Redesigning a minibinder against RimM

The target is ribosome maturation factor RimM from Mucispirillum.

Target sequence: MKFISIGRIAGTYGLDGELKIKPNTSHPELFDQMEFLLLTYENELKRSLKIEDIREHNNLLIVRLKGIDSEIDAAKLKGLNVSITEDMLPKANDDEVYWFEIENMPVVLPSKKEIGRLIDVMESGSVDIFRIALQDGRFALISNNKDHVLEINTESKYIVVSEQGLVYEDL

Starting minibinder: NNSYKYSLKDLYELFMKVMKRVKEKESKESIFEAVEEFKEAVKEVSKEDKEDALNLLKYFKKYAKLKYLKYIKILMKILKKYL

In silico complex, binder last:
Amino acid sequence: MKFISIGRIAGTYGLDGELKIKPNTSHPELFDQMEFLLLTYENELKRSLKIEDIREHNNLLIVRLKGIDSEIDAAKLKGLNVSITEDMLPKANDDEVYWFEIENMPVVLPSKKEIGRLIDVMESGSVDIFRIALQDGRFALISNNKDHVLEINTESKYIVVSEQGLVYEDL
Amino acid sequence: NNSYKYSLKDLYELFMKVMKRVKEKESKESIFEAVEEFKEAVKEVSKEDKEDALNLLKYFKKYAKLKYLKYIKILMKILKKYL
Repeated sequence: MKFISIGRIAGTYGLDGELKIKPNTSHPELFDQMEFLLLTYENELKRSLKIEDIREHNNLLIVRLKGIDSEIDAAKLKGLNVSITEDMLPKANDDEVYWFEIENMPVVLPSKKEIGRLIDVMESGSVDIFRIALQDGRFALISNNKDHVLEINTESKYIVVSEQGLVYEDL
Repeated sequence: NNSYKYSLKDLYELFMKVMKRVKEKESKESIFEAVEEFKEAVKEVSKEDKEDALNLLKYFKKYAKLKYLKYIKILMKILKKYL
């Protein structure tokens, strides 16, 4: 198990639970994309907290963490490392599809009619099954094969499906 | 006192055990053996550690390759059940 330090909790900021982070990475832009902090001490995970707000202040970052609402609670986190794991970084130039690329993507028919949004992917042997939340409140399933899922356009953010491939839940 | 058998570190290690077995394409039975270990550990951690673990799994879910997504959702459901 490997944690990579990208910063340290340097202290509290104000009386309402905000914290100062001293970055220690050549890639400080990593903080801009984070929704959660992993706080470690001696390579042991101590806390995993949702970021509610993060902003630059001079050469430091000021962060508000969900559930840390007082200076007393914030002070307990001083000196912990802010870390990432090897498995948290998106891999570039990979033909693997990531969930974030297709989650909540509009699903349309070839006519360009939007029917809903992709909400779930289930594995079925060698093919995935897409679950679609339809605009009318129903759900539909479709196998992710070239006869049914006609196009996945991550640039323009839509999925084209054949109407014949849809199986409606609670018909 | 409040002596819990497992901690956030234990949940993370068990989560990673499940993901490793998925990565290495182990049998469904082997993968769910690790899922059951996670489930039993969730029953024996603090509420704070369950909440932290859920935050951790939400992060991994966002950046998960599709092959992991099913199992991350299963482990999140277990955490939510025992919160």

All structures and binding outcomes here are computed predictions, not measurements.

The first mutant carries Tyr59His, and predicted affinity decreases. In the starting design, Tyr59 on the binder's third helix rests against the target's Phe36. With histidine, the model cannot place the binder reliably. A smaller, more polar ring may be a poorer partner for phenylalanine. The starting design remains the incumbent, the best so far and the basis for the next mutant.

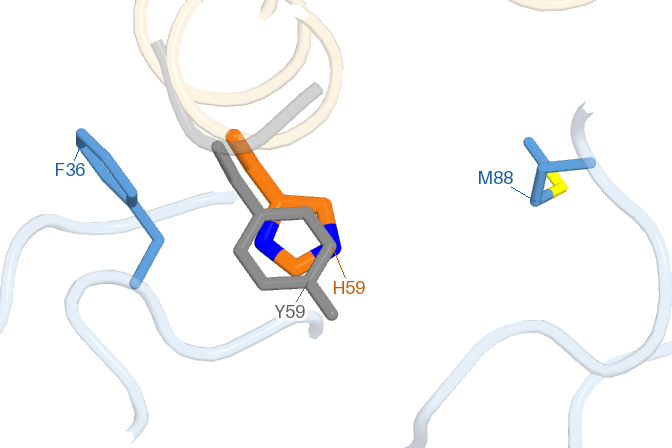
Tyr59His beside target Phe36 and Met88, with the old side chain gray, the new one orange and target residues blue. Each close-up shows one of several predicted models, with close polar atoms joined by dashes; only those that persist from model to model count as bonds in the text.

Glu48Gln, also on helix 3, leaves predicted affinity about the same. Glutamine still lies against the target's Arg47 but lacks the charge for glutamate's salt bridge, which suggests that this ion pair is dispensable. The incumbent keeps its glutamate.

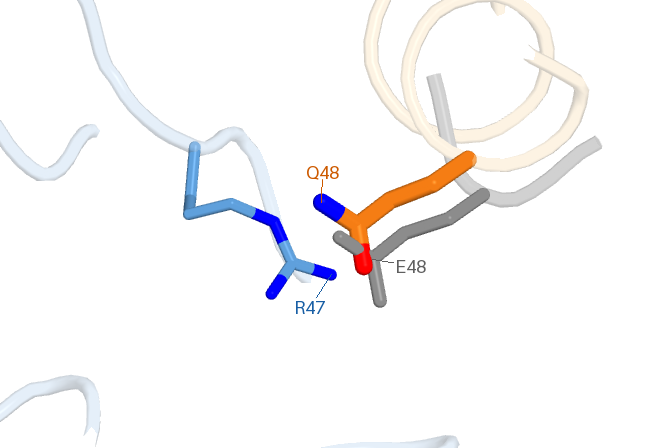
Glu48Gln next to target Arg47.

With Lys65Glu, in the loop after helix 3, the design is about as likely to bind, by the model. A salt bridge to the target's Glu96 becomes a meeting of like charges, but a new hydrogen bond to the backbone of target Ala92 may compensate. The replacement is not kept.

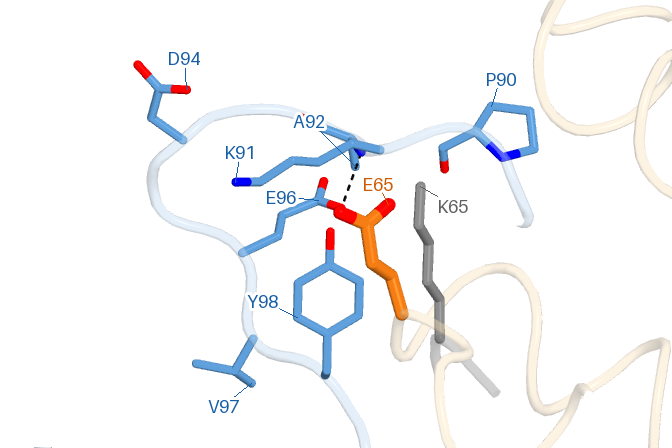
Lys65Glu among target Lys91, Ala92, Glu96 and Tyr98.

Met19Tyr, on helix 1, increases predicted affinity. Methionine has no consistent partner on the target, whereas tyrosine reaches the target's Met1 and hydrogen bonds to its Asp87. A rigid ring tipped with a hydroxyl seems to suit this mix of greasy and charged neighbors. This mutant becomes the incumbent.

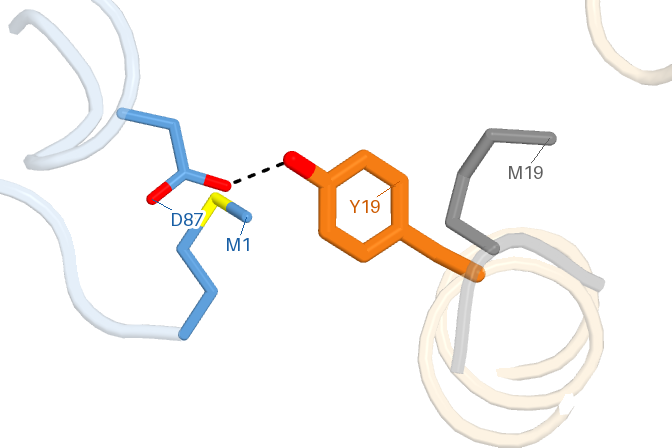
Met19Tyr with target Met1 and Asp87.

Predicted affinity holds steady with Ala64Ser. This loop alanine shares a backbone-to-backbone hydrogen bond with the target's Trp99, while serine only grazes target Tyr98 and Trp99. The contacts do not explain why the loss costs so little. Alanine stays.

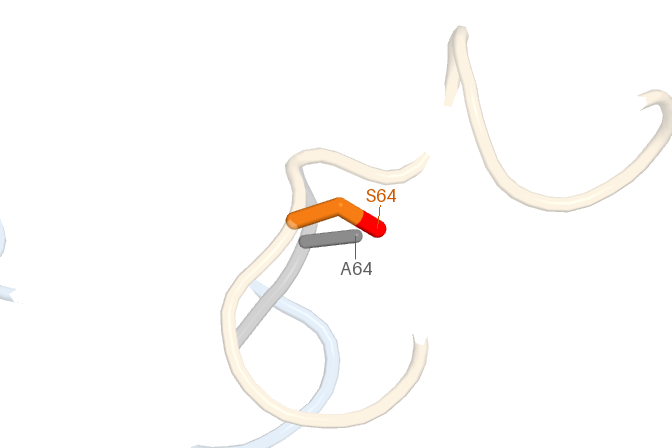
Ala64Ser, with no target residue near enough to draw.

Leu56Phe, on helix 3, makes the design more likely to bind, by the model. Both side chains touch the target's Leu38 and Leu45. Phenylalanine also reaches target Thr85, though a backbone hydrogen bond to target Ser48 drops away. The larger ring probably covers this hydrophobic patch more fully. It joins Tyr19 in the incumbent.

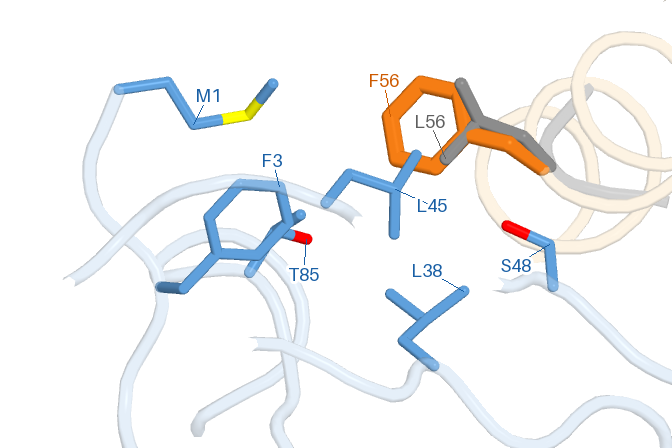
Leu56Phe amid target Leu38, Leu45, Ser48 and Thr85.

The next mutant pairs Tyr19Phe with Phe56Tyr, and predicted affinity decreases sharply. Without its hydroxyl, binder residue 19 loses the hydrogen bond to the target's Asp87. Residue 56 brings a hydroxyl to the patch formed by target Leu38 and Leu45 and loses touch with Thr85, and the binder shifts. Either the missing bond or a polar group among leucines could be responsible. Neither replacement is kept.

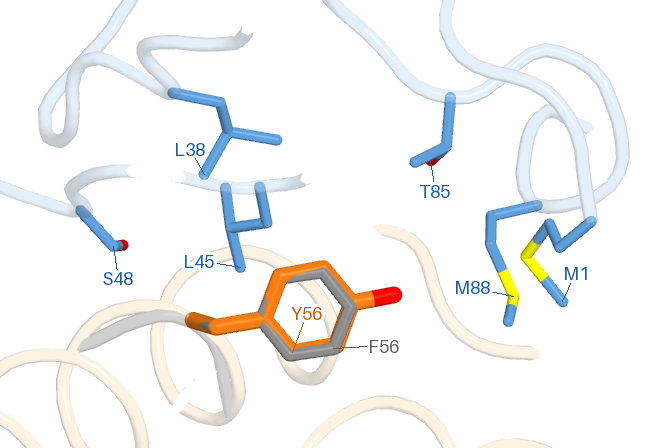
Phe56Tyr near target Leu38, Leu45 and Thr85, with the old binder laid onto the new pose.

Asn55Ile and Tyr59Trp together make binding far less likely, by the model, which finds no dependable arrangement for the complex. In the incumbent, both residues touch the target's Phe36. Binder Asn55 also hydrogen bonds to the backbone of target Ser48, and binder Tyr59 to the backbone and side chain of target Thr85. Isoleucine has no polar side chain, and tryptophan is bulkier and lacks the hydroxyl, so either could be at fault. The incumbent stands.

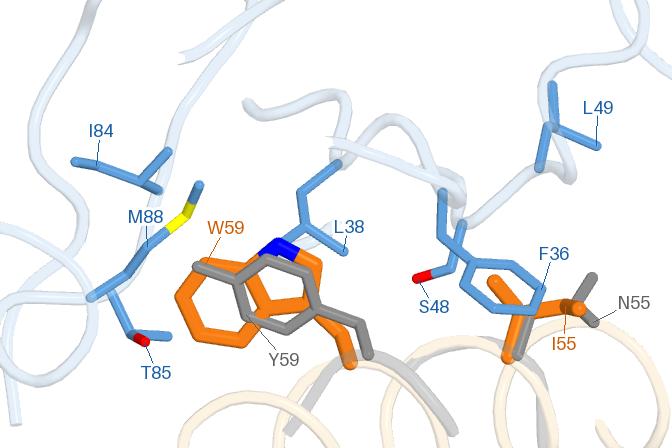
Asn55Ile and Tyr59Trp laid onto the earlier pose, near target Phe36, Ser48 and Thr85.

Asp52Ser, on helix 3, brings a large decrease in predicted affinity. The aspartate lies against the target's Arg47 and forms a salt bridge with it. Serine is shorter and neutral, and the mutant has no convincing docked position. This bridge appears to matter more than the one from binder Glu48, and Asp52 stays.

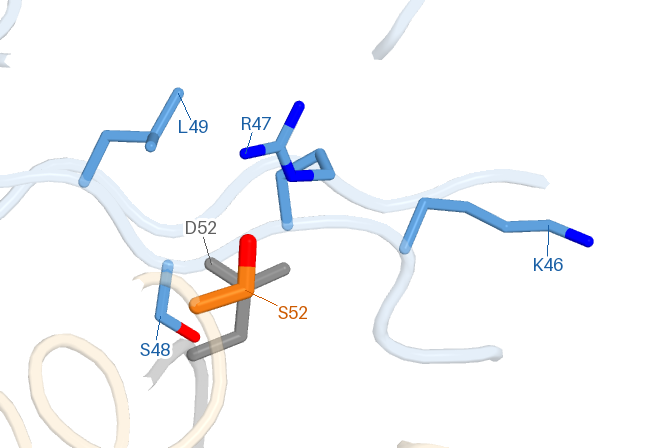
Asp52Ser laid onto the earlier pose, beside target Arg47 and Ser48.

With Phe56Gly, predicted affinity decreases steeply. Glycine removes the ring that covers the target's Leu38, Leu45 and Thr85, and its flexibility may also loosen helix 3. The binder's placement becomes uncertain, and the mutant is dropped.

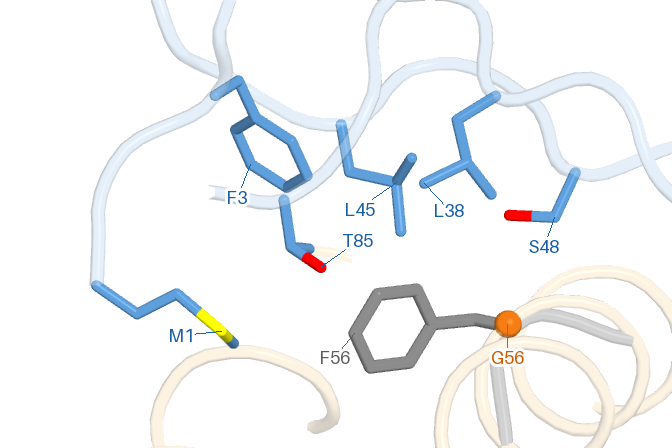
Phe56Gly laid onto the earlier pose, with target Leu38, Leu45 and Thr85.

A mutant combining Asn55Asp and Tyr59Trp is much less likely to bind, by the model, and yields no trustworthy structure of the complex. Aspartate keeps asparagine's shape but cannot donate a side-chain hydrogen bond, and it would put a charge beside the target's Phe36. Tryptophan appears in both pairings with binder position 55, making it a suspect, but no mutant tests it alone. The incumbent is unchanged.

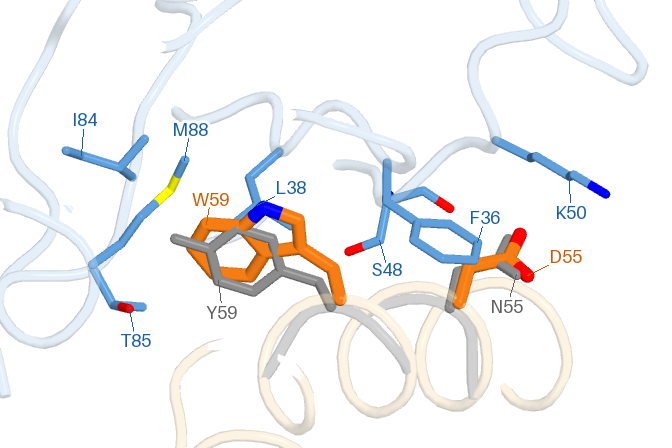
Asn55Asp and Tyr59Trp laid onto the earlier pose, near target Phe36, Ser48, Lys50 and Thr85.

Phe15Tyr plus Asp52Glu greatly decreases predicted affinity. On helix 1, Phe15 rests on the target's Met1, which tyrosine hardly reaches. Glutamate preserves the salt bridge to target Arg47, but the binder shifts and its Glu48 no longer leans on that arginine. The longer acid may disturb the spacing, though its effect cannot be separated from the tyrosine's. Both are discarded.

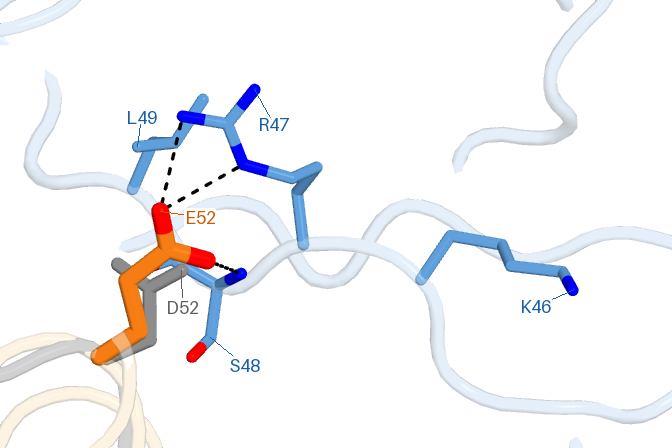
Asp52Glu by target Arg47 and Ser48, with the old binder laid onto the new pose.

Leu8Glu, on helix 1, leaves the design far less likely to bind, by the model. Leucine nestles against the target's Leu45 and Lys46. Glutamate keeps the first contact, loses the second and adds a hydrogen bond to target Ser48. That bond probably cannot repay the cost of drawing a charge out of water and against a leucine. The binder keeps Leu8.

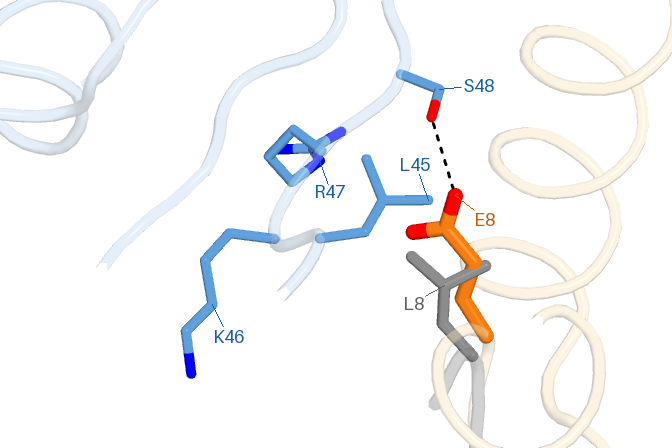
Leu8Glu by target Leu45, Lys46 and Ser48, with the old binder laid onto the new pose.

Lys9Asn comes with Phe60Trp, and predicted affinity increases sharply. On helix 1, asparagine maintains lysine's contact with the target's Glu44 and adds a hydrogen bond to the backbone of target Leu45. On helix 3, tryptophan meets the target's Met88, whereas phenylalanine touches its Met1. The binder shifts, bringing its Leu8 against target Arg47, its Tyr12 against target Leu45 and its Met16 against target Met88. A short amide suits exposed strand backbone, and a broad ring suits methionine, so either or both may contribute. Both enter the incumbent.

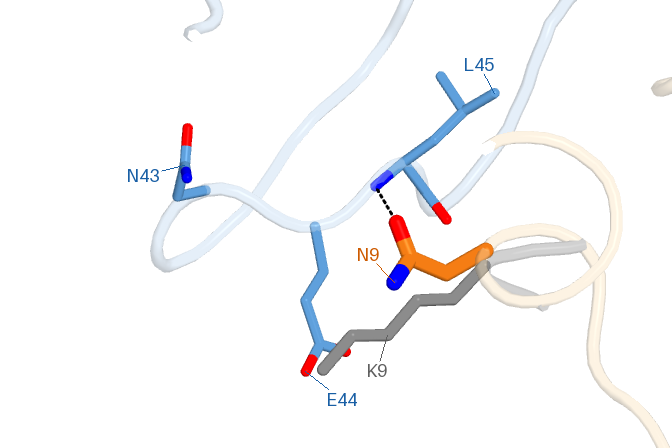
Lys9Asn by target Asn43, Glu44 and Leu45, with the old binder laid onto the new pose.

For Leu8Met with Tyr59Arg, predicted affinity decreases by a wide margin, and the model cannot settle on a binding geometry. Arginine would put a flexible, charged chain where tyrosine fits against the target's Phe36, Leu38 and Thr85. Methionine may separately upset the fit around target Leu45. Neither is carried forward.

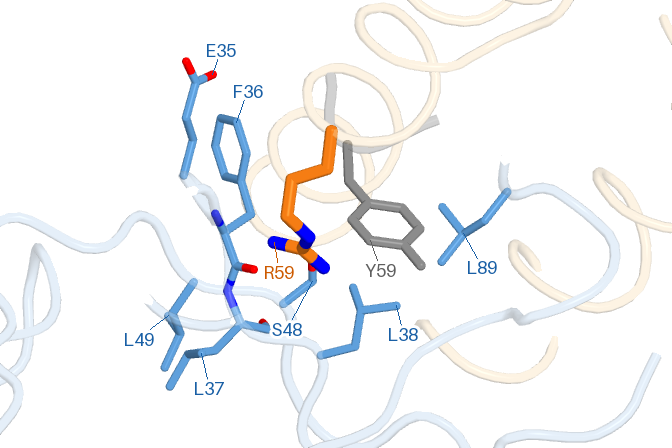
Tyr59Arg laid onto the earlier pose, near target Glu35, Phe36 and Leu38.

Leu8Met alone makes binding much less likely, by the model. Leucine now spans the target's Leu45, Lys46 and Arg47, while methionine touches only Leu45, and binder Asn9 loses its hydrogen bond to the target backbone. Leucine's branched shape seems to matter as well as its greasiness. The previous result therefore cannot be pinned on arginine. The incumbent remains.

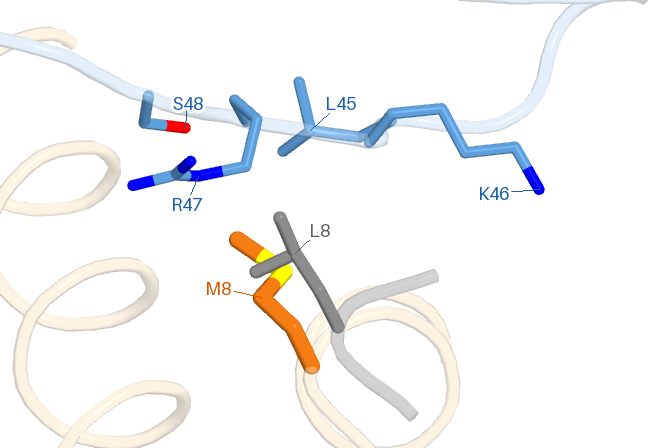
Leu8Met alongside target Leu45, Lys46 and Arg47.

With Ala64His, predicted affinity decreases greatly. Histidine retains the backbone hydrogen bond with the target's Trp99 and adds a bond to its Asp87. Elsewhere, however, binder Met16 and Phe56 lose contact with target Met88, and binder Tyr63 with target Leu89. Since serine is tolerated here in an earlier incumbent, the larger ring may be disrupting the surrounding fit. Alanine is retained.

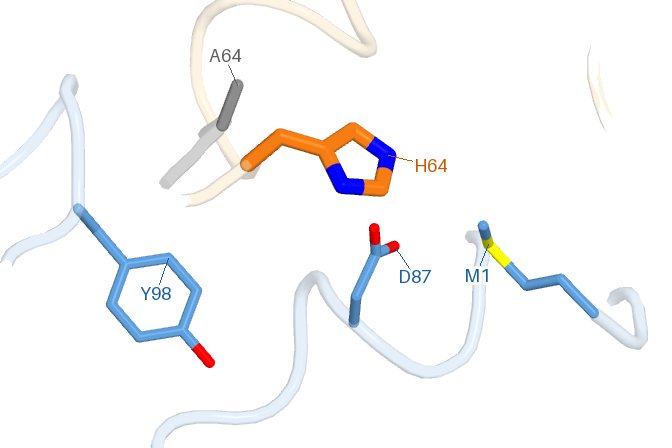
Ala64His with target Met1, Asp87 and Tyr98.

The best design overall carries Lys9Asn, Met19Tyr, Leu56Phe and Phe60Trp. Its predicted affinity is far higher than the starting design's, and its interface is modelled with confidence.

Final sequence: NNSYKYSLNDLYELFMKVYKRVKEKESKESIFEAVEEFKEAVKEVSKEDKEDALNFLKYWKKYAKLKYLKYIKILMKILKKYL

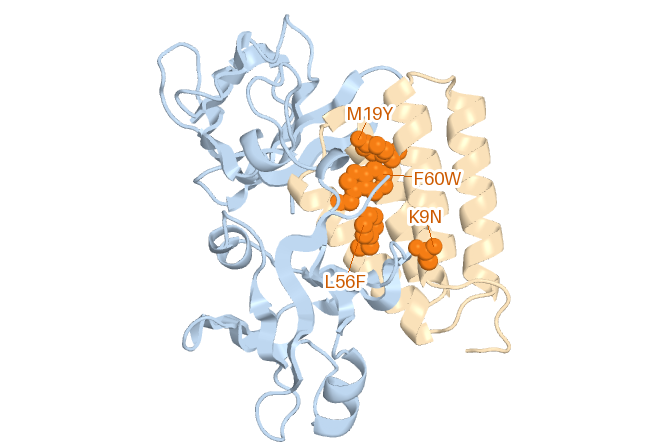
The final complex, with the target pale blue, the binder pale orange and the replaced side chains as orange spheres.

Against RimM, the predictions favor aromatic residues on helix 3 covering the target's Phe36, Leu38, Thr85 and Met88. Phenylalanine at binder position 56 outperforms leucine and glycine. Tyrosine at 59 supplies both a ring and hydrogen bonds, and every mutant that replaces it fares worse. Tryptophan at 60 is favored together with asparagine at 9, though their shares are unknown. On helix 1, the model prefers leucine at 8 and tyrosine at 19, which in the final complex lies against target Met1 and Met88 without its earlier bond to Asp87.

Among polar contacts, the predictions favor aspartate at binder position 52, facing target Arg47, and less certainly asparagine at 55, bonding to the backbone of target Ser48. The charges at binder positions 48 and 65 look negotiable, while 64 does best kept small. The changes to avoid, by the model, are a charge or an unbranched chain at 8, loss of the acid at 52, removal of the ring at 56, a smaller polar ring at 59 and bulk at 64, even when the new side chain brings a hydrogen bond of its own.